Substitutions in an antibody Fv against a Symmachiella BON domain protein

The target is a BON domain protein from Symmachiella, with the sequence: MPGLVREDRKRNRLNSRDAEIEESVLENLRATSISFGESIACQCQDGRLVLTGTLPSYYHKQLAQEIAGQVEGVRVVINQIQVDFAKSSRPR

The starting Fv, numbered sequentially along each chain: VH: QVQLVQSGAEVKKPGSSVKVSCKASGGTFLDYYYIWVRQAPGQGLEWMGRIDAENGFTNYAQKFQGRVTITADKSTTTAYMELSSLRSEDTAVYYCARQGTVGSERGKIDWGQGTLVTVSS VL: DIQMTQSPSTLSASVGDRVTITCRASQSVRKYLAWYQQKPGKAPKLLIYKASRLLSGVPSRFSGSGSGTEFTLTISSLQPDDFATYYCQQNIGLIKTFGQGTKLEIK

Computed backbone of the complex, before any changes:
């Protein structure tokens, strides 16, 4: 692909399926809650999905994992989201 | 191939508890949710709850919160459902099921054979 | 918990008929809706997940549609093997909920 920037070409060469998985996961998280979209990042390599970020409860951490695991192509979810009660369960 | 084998039928008195076992084989025990669903005679399916075998976290339907306890024992690859304060309306077939925790396995659900629990005086 | 309501409760039809069963959710479940078939004395069998995705081995006469709060299961040409009770189930969150079921009886 002539004209691809180096970052885009690198991503495409490594695994475009993983990039599609990442985008699907983020889309589903945003659709569930705006705070998920703002608080959670993910990286996928060969179907191995790592979730990072900070959420206010173990319930939210569980829910994020459930949503990510529903995406086709995900083979394992490694949930590294931190629970910080200081961010409290105020409505979002 | 049968991968979930449940304990046998039980007859219980009102006010007592029942604990149904679900022995799993095949696959890795920790890779699954273990799910309990019941069905009273002539009635529909009721989702009761589940456990994530890896971390032990449970989720229960509100109707059963406070009466149901779901556990998983990795060393025996067995899931359990205990229902307390039994009443006649708890008479049902209790099914265990397992479902993979990730997308490539979400369309795969294995079911146990069901366990009839009869609650009568 | 999200409540699921099916209609009709009972449906009588003849072989070759096109039948439709509906399922409504008390709040949006997006596309996270499954359909199960159950025959007497047997455990439920998953037919469709994510509203419209047929499992391998499910006949193509079965189809699902819908999103949000309203969903349908359609059998395009009813066969004798399709006599069963059908349940929808929402699975958007951590707590799952079945509809009350639709018994499909062959005339």
């Amino acid at each position: 692909m002539p004209g691809l920037v180096r970052e885009d070409r690198k991503r495409n060469r490594l695994n475009s399926r993983d990039a599609e998985i990442e985008e699907s996961v983020l889309e589903n998280l945003r659709a569930t809650s705006i705070s998920f979209g703002e608080s959670i990042a993910c990286q996928c390599q060969d179907g191995r999905l790592v979730l990072t970020g900070t959420l206010p409860s173990y319930y939210h951490k569980q829910l994020a994992q459930e949503i990510a695991g529903q995406v086709e192509g995900v083979r394992v979810v490694i949930n590294q989201i931190q629970v910080d009660f200081a961010k409290s369960s105020r409505p979002r | 191939q049968v991968q979930l084998v449940q304990s046998g039928a039980e007859v219980k008195k009102p006010g007592s508890s029942v604990k149904v076992s679900c022995k799993a084989s095949g696959g890795t025990f920790l890779d699954y949710y273990y799910i309990w669903v019941r069905q009273a005679p002539g009635q529909g399916l009721e989702w009761m709850g589940r456990i994530d075998a890896e971390n032990g976290f449970t989720n229960y339907a509100q109707k059963f919160q406070g009466r149901v306890t779901i556990t998983a024992d990795k060393s025996t690859t067995t899931a359990y459902m205990e229902l307390s304060s039994l009443r006649s309306e708890d008479t049902a077939v209790y099914y265990c099921a397992r479902q993979g925790t990730v997308g490539s396995e979400r369309g795969k659900i294995d079911w146990g054979q069901g366990t009839l629990v009869t609650v009568s005086s | 918990d999200i409540q699921m309501t099916q209609s009709p409760s009972t449906l009588s039809a003849s072989v070759g008929d096109r039948v439709t069963i509906t399922c409504r959710a008390s709040q949006s479940v997006r596309k996270y809706l499954a359909w199960y078939q159950q025959k007497p004395g047997k455990a439920p069998k998953l037919l469709i997940y994510k509203a419209s995705r047929l499992l391998s081995g499910v006949p193509s006469r079965f189809s699902g549609s819908g999103s949000g709060t309203e969903f349908t299961l359609t059998i395009s040409s009813l066969q004798p093997d399709d006599f069963a009770t059908y349940y929808c189930q929402q699975n958007i969150g951590l707590i799952k909920t079945f509809g009350q079921g639709t018994k499909l009886e062959i005339k």

All structures and binding effects here are computed rather than measured.

Carrying heavy Asp31→Glu/heavy Glu105→Arg/light Arg30→Asn, the first candidate is predicted to bind like its parent, the starting design, which stays. Light Arg30 in CDR-L1 hydrogen-bonds to target Asn28, whereas the shorter asparagine only grazes it. Heavy position 31 stays off the target, and heavy Arg105 merely brushes target Arg75, so little changes beyond one lost bond.

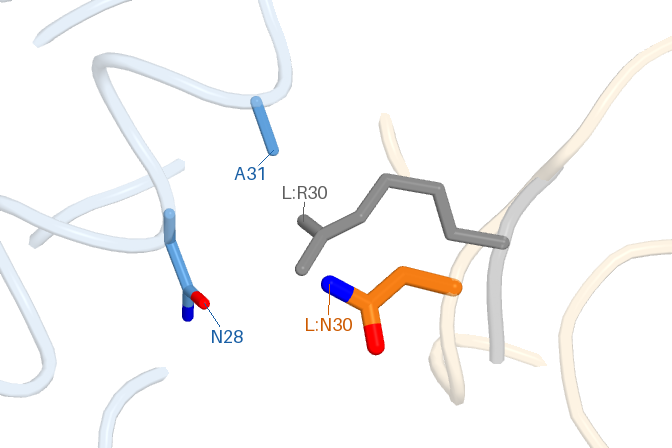
Light Arg30→Asn beside target Asn28 and Ala31, with the old side chain gray, the new one orange and target residues blue. These views use one predicted model apiece and draw its polar contacts as dashes; the text follows the consensus of the predictions, so the two can differ.

The complex with heavy Asn59→Asp/light Lys50→Arg/light Leu94→Ile is predicted to be far weaker, and no reliable pose emerges. In the parent, heavy Asn59 hydrogen-bonds to target Gln62, light Lys50 bonds to the backbone of target Gln70, and light Leu94 in CDR-L3 lies against Tyr59, Gln62, Leu63 and Glu66 on a target helix. Each substitution looks conservative, but each alters a contact residue, and their effects cannot be separated.

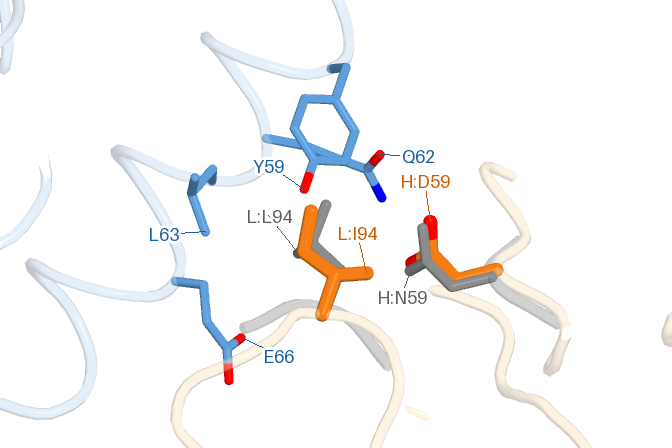
Light Leu94→Ile/heavy Asn59→Asp laid onto the parent's pose, with target Tyr59, Gln62, Leu63 and Glu66.

Light Asn91→Ser is computed to be indistinguishable from the parent and is left behind. This CDR-L3 residue bonds to target Gln70 through its own backbone, which serine can do as well as asparagine.

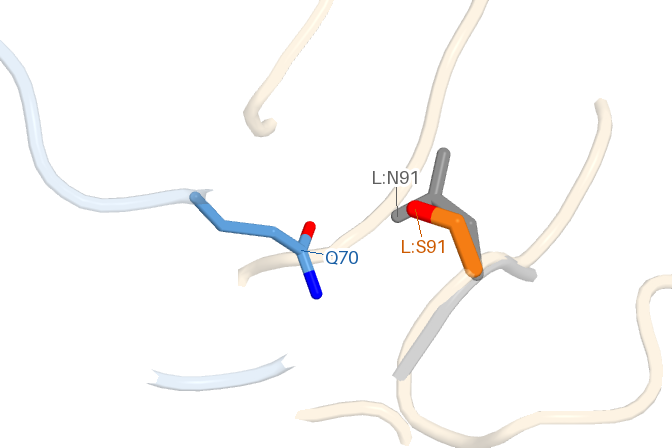
Light Asn91→Ser beside target Gln70.

Light Arg53→Lys is expected to be neutral for binding, so the parent stands. The CDR-L2 arginine only skims Glu72 in a target loop, while lysine forms a salt bridge with it. An exposed ion pair may gain little over contact with water.

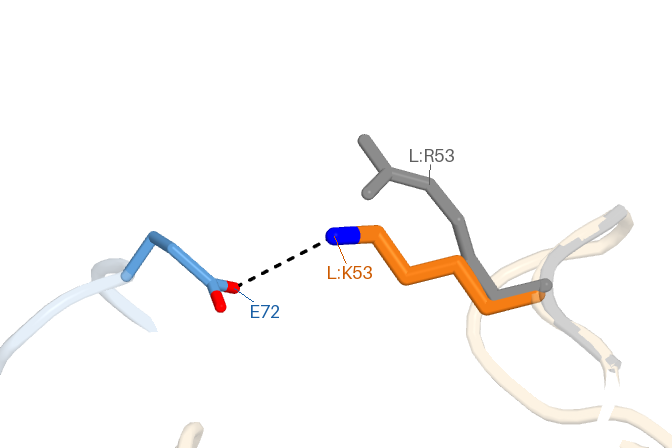
Light Arg53→Lys with target Glu72, the old binder laid onto the new pose.

Should the binder carry light Leu94→Met, its affinity is expected to fall sharply. Leucine's packing against the target helix gives way to a complex that cannot be placed with confidence. Methionine is also hydrophobic, but it is unbranched and more flexible, which suggests that shape matters here.

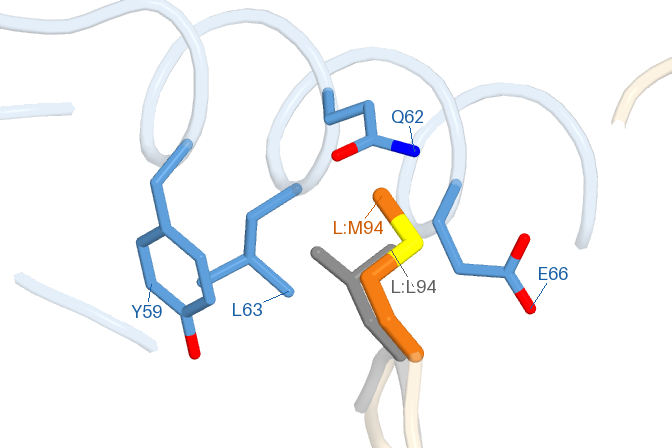
Light Leu94→Met laid onto the parent's pose, with target Tyr59, Gln62, Leu63 and Glu66.

For light Leu94→Val, the prediction is unfavorable. Valine touches the same target residues as leucine, and heavy Arg106 even gains a hydrogen bond to the backbone of target Glu66. The shorter side chain presumably fills the site less completely.

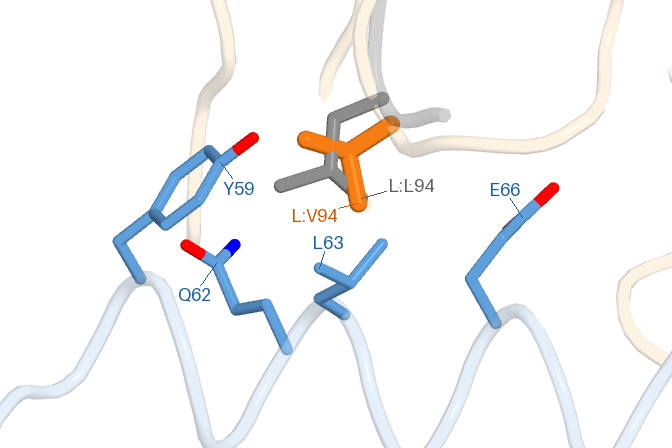
Light Leu94→Val against target Tyr59, Gln62, Leu63 and Glu66.

With light Leu94→Phe, the binder is predicted to bind far worse, and it lacks a trustworthy pose. The rigid ring may be too bulky for the space leucine occupies. With both smaller and larger hydrophobes faring badly, the site seems closely matched to leucine, which the parent keeps.

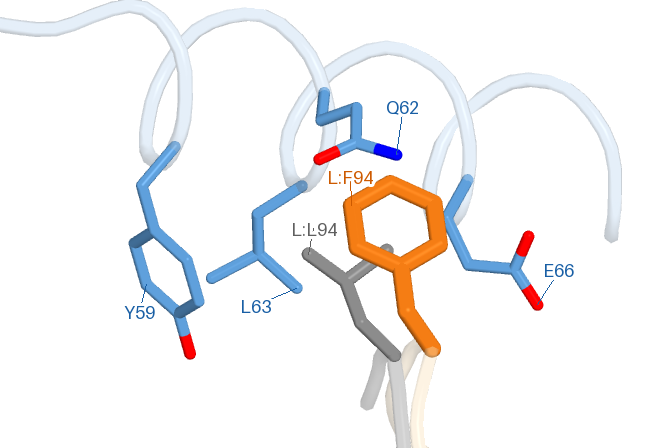
Light Leu94→Phe laid onto the parent's pose, with target Tyr59, Gln62, Leu63 and Glu66.

The complex with heavy Arg106→Asp/light Arg30→Gln/light Ile92→Phe is modelled as about as tight as the parent's, and is not adopted. Heavy position 106 in CDR-H3 loses its salt bridge to target Glu66, and light position 30 switches its hydrogen bond from target Asn28 to Thr32. Light Phe92 rests against target Thr32 and Ile67, where isoleucine only skimmed Gln70. The new packing may offset the lost charge pair.

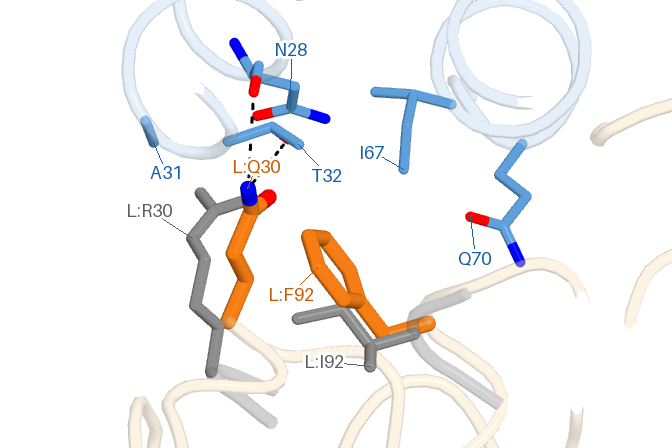
Light Arg30→Gln/light Ile92→Phe with target Asn28, Ala31, Thr32, Ile67 and Gln70.

Heavy Glu54→Ser/heavy Glu105→Arg/light Arg30→Asn is predicted to bind no differently, and the parent stays. Heavy position 54 makes no lasting contact in either form, heavy Arg105 again just brushes target Arg75, and light position 30 lets go of target Asn28. That bond appears dispensable in this combination.

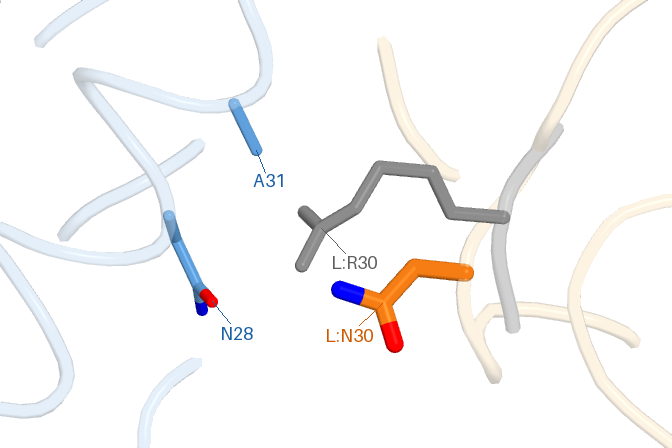
Light Arg30→Asn near target Asn28 and Ala31.

Heavy Arg50→Lys/heavy Thr58→Ala/light Asn91→Ser is expected to benefit binding, and this candidate becomes the parent. Heavy Lys50 in CDR-H2 keeps the salt bridge to target Glu66, heavy position 58 stays off the target, and light Ser91 keeps the backbone bond to target Gln70. Their neighbors shift: heavy Tyr33 now leans on target Glu66, heavy Asp52 hydrogen-bonds to target Gln62 and Gln65, and heavy Asn59 releases Gln62. Since the serine was neutral alone, the heavy substitutions may help by reseating CDR-H2, though neither is isolated.

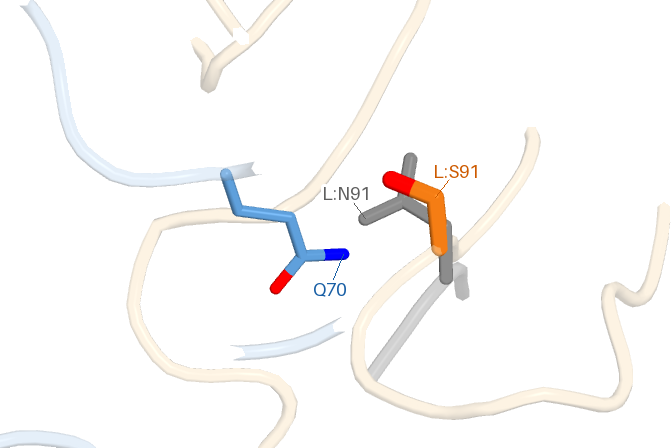
Light Asn91→Ser next to target Gln70.

With heavy Asn59→Asp/light Ser91→Thr/light Leu94→Pro, affinity is expected to drop steeply, and no dependable pose is found. Heavy Asn59 only grazes target Tyr59 in this parent, and light Ser91 binds through its backbone. Proline is the natural suspect, since it removes the leucine's helix packing and constrains CDR-L3, but the other substitutions may contribute.

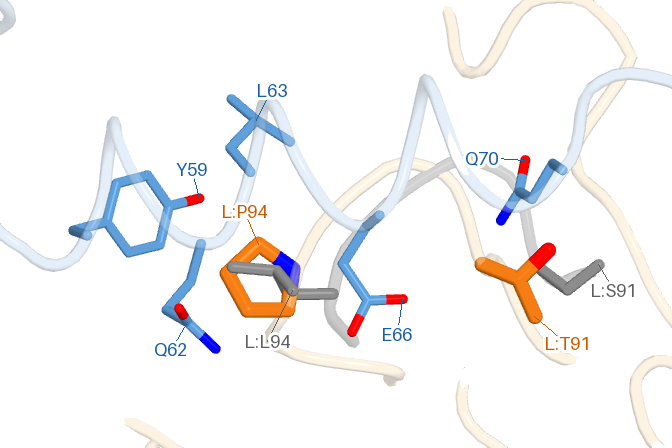
Light Leu94→Pro/light Ser91→Thr with target Tyr59, Gln62, Leu63, Glu66 and Gln70.

Light Arg53→Lys, on the new parent, has no predicted effect and is set aside. This time arginine holds the salt bridge to target Glu72 and lysine loses it. The bridge comes and goes without changing the outcome, so it probably contributes little.

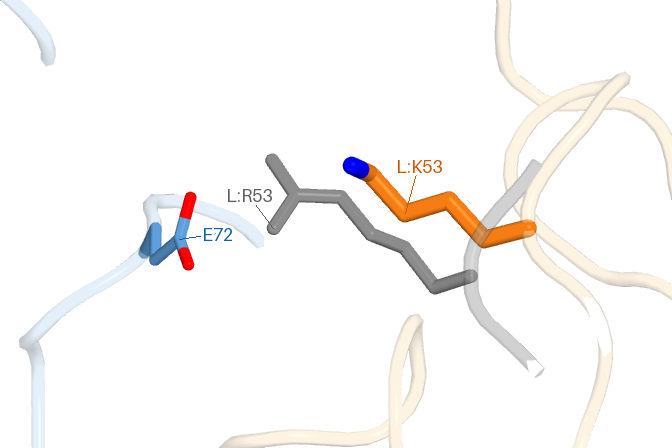
Light Arg53→Lys near target Glu72.

Carrying heavy Phe57→Met/heavy Gly103→Pro/light Ser91→Glu, the binder is predicted to bind much worse. Heavy Phe57 covers target Tyr58, Tyr59 and Gln62, of which methionine keeps only Gln62. Heavy Gly103 in CDR-H3 makes a backbone-to-backbone hydrogen bond with target Gly69. Proline, which has no amide hydrogen, loses that bond and presses against target Gly69, Gln70, Val71 and Val74. Light Glu91 keeps its backbone bond, but heavy Asp52 and Asn55 release target Gln62 as heavy Asn59 regains it, and heavy Tyr33 stops leaning on target Glu66. Any of the substitutions could share the blame.

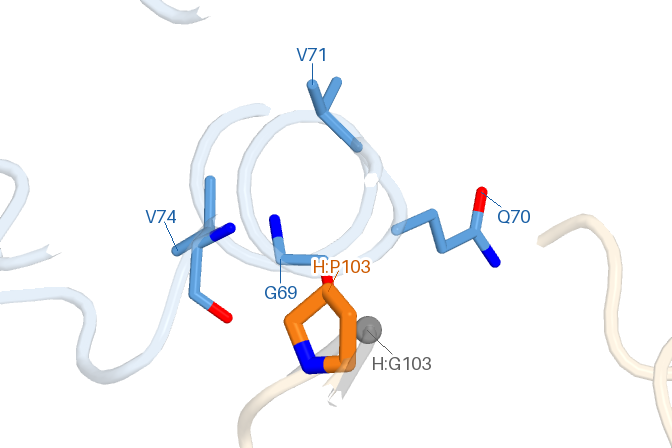
Heavy Gly103→Pro with target Gly69, Gln70, Val71 and Val74.

The complex with heavy Asp52→Phe/heavy Val102→Trp/light Ser91→Tyr is modelled as less tight. Heavy Phe52 trades hydrogen bonds to target Gln62 and Gln65 for packing against Gln65. Heavy Val102 nestles against target Val74, Arg75 and Val76, whereas tryptophan, perhaps too large to sit there, only skims Gly69. Light Tyr91 adds packing against target Gln70 and heavy Tyr33 gains a bond to target Gln65, but these apparently do not compensate.

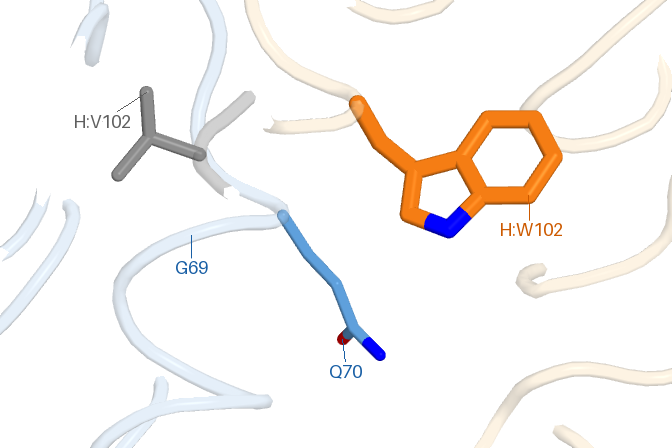
Heavy Val102→Trp with target Gly69 and Gln70, the old binder laid onto the new pose.

Heavy Gly107→Ser/light Arg30→Asn/light Ser91→Asn is predicted to bind more tightly, and it takes over as parent. Heavy Ser107, like the glycine, makes no lasting contact. Light position 30 gives up target Asn28, and light position 91 keeps its backbone bond. Target Gln70 gains packing from heavy Arg106 and a hydrogen bond from the light Ile92 backbone. Meanwhile, target Glu66 loses the heavy Lys50 salt bridge and heavy Tyr33 packing, and target Gln62 loses heavy Asp52. Serine might steady CDR-H3, but these mixed contacts do not clearly explain the gain.

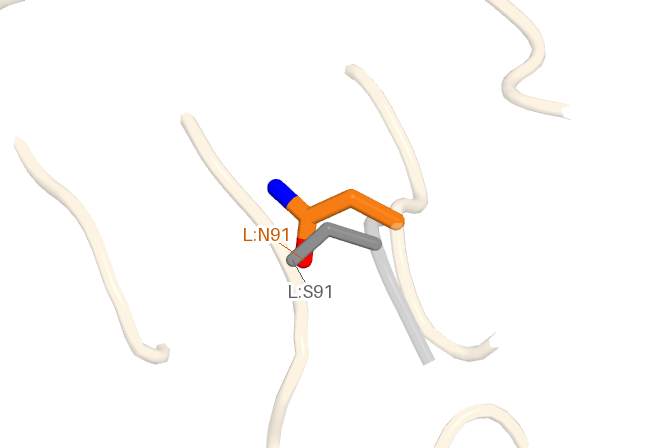
Light Ser91→Asn, with no target residue close enough to be drawn.

Light Asn30→Arg is computed to be beneficial too, and is carried forward. Asparagine has no lasting hold on the target, while the restored arginine hydrogen-bonds to target Asn28 and lies against Ala31. Its length plausibly lets it reach this helix. This substitution is tested alone, so other changes may have masked arginine's value earlier, or that value may depend on the parent.

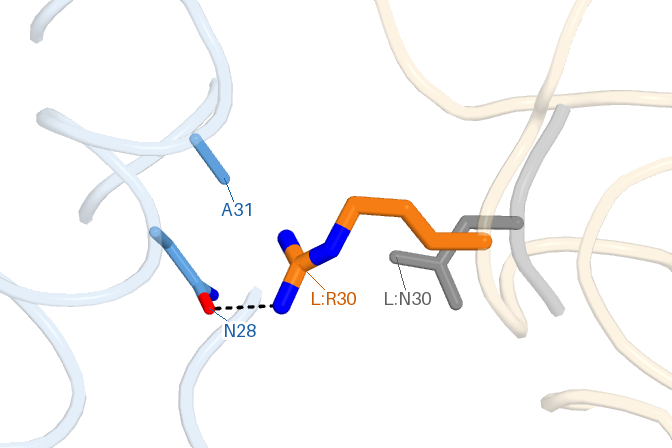
Light Asn30→Arg with target Asn28 and Ala31.

Should the binder carry heavy Tyr33→Asn/heavy Arg106→Phe/light Ile92→Phe, its affinity is expected to fall. Heavy Tyr33 in CDR-H1 both bonds to and leans on target Glu66, which asparagine hardly reaches. Heavy Phe106 lies against target Gly69 and Gln70 but cannot replace arginine's salt bridge to Glu66. Light position 92 loses its backbone bond to target Gln70 and only brushes Thr32. Heavy Lys50 regains its bridge, and heavy Asn55 replaces heavy Asn59 at target Gln62. The thinner hold on Glu66 is a plausible cause, though no substitution is isolated.

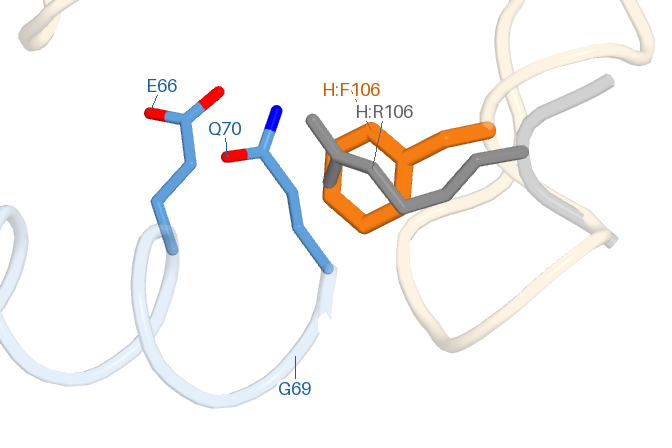
Heavy Arg106→Phe with target Glu66, Gly69 and Gln70.

The best design is therefore the parent produced by light Asn30→Arg. It differs from the start by heavy Arg50→Lys/heavy Thr58→Ala/heavy Gly107→Ser, as the light chain has returned to its original sequence. It is predicted to bind far better than the start, with a confidently modelled interface. None of these three residues makes a lasting contact in the final complex, so their benefit is presumably indirect.

The final sequence: VH: QVQLVQSGAEVKKPGSSVKVSCKASGGTFLDYYYIWVRQAPGQGLEWMGKIDAENGFANYAQKFQGRVTITADKSTTTAYMELSSLRSEDTAVYYCARQGTVGSERSKIDWGQGTLVTVSS VL: DIQMTQSPSTLSASVGDRVTITCRASQSVRKYLAWYQQKPGKAPKLLIYKASRLLSGVPSRFSGSGSGTEFTLTISSLQPDDFATYYCQQNIGLIKTFGQGTKLEIK

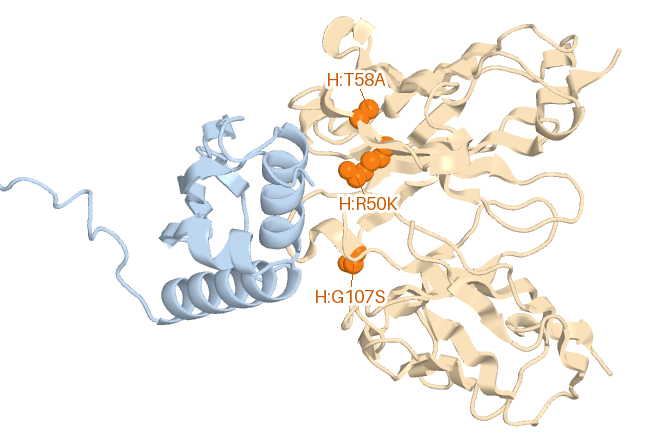
The final complex, with the target pale blue, the binder pale orange and side chains that differ from the start as orange spheres.

The predictions favor a binder that grips the target helix from Tyr59 to Gln70. The clearest preference is for leucine at light 94, where valine, methionine and phenylalanine each weaken predicted binding. Target Glu66 is well served by heavy Tyr33 and the positive charges of heavy Arg106 and light Lys96, although the arginine can be traded away in one combination. Target Gln62 takes heavy Phe57 and Asn59. Target Gln70 takes light Tyr32, light Lys50 and the backbones of light 91 and 92, with asparagine or serine serving at 91.

Around that core, the predictions favor a compact valine at heavy 102 against target Val74 and Arg75, glycine at heavy 103 against target Gly69, and a long arginine at light 30 for target Asn28 and Ala31. Proline at heavy 103 or light 94, tryptophan at heavy 102 and aspartate at heavy 59 appear only in combinations predicted to be weaker, so they are best avoided, though none is tested alone. Chasing a salt bridge to target Glu72 brings no predicted gain.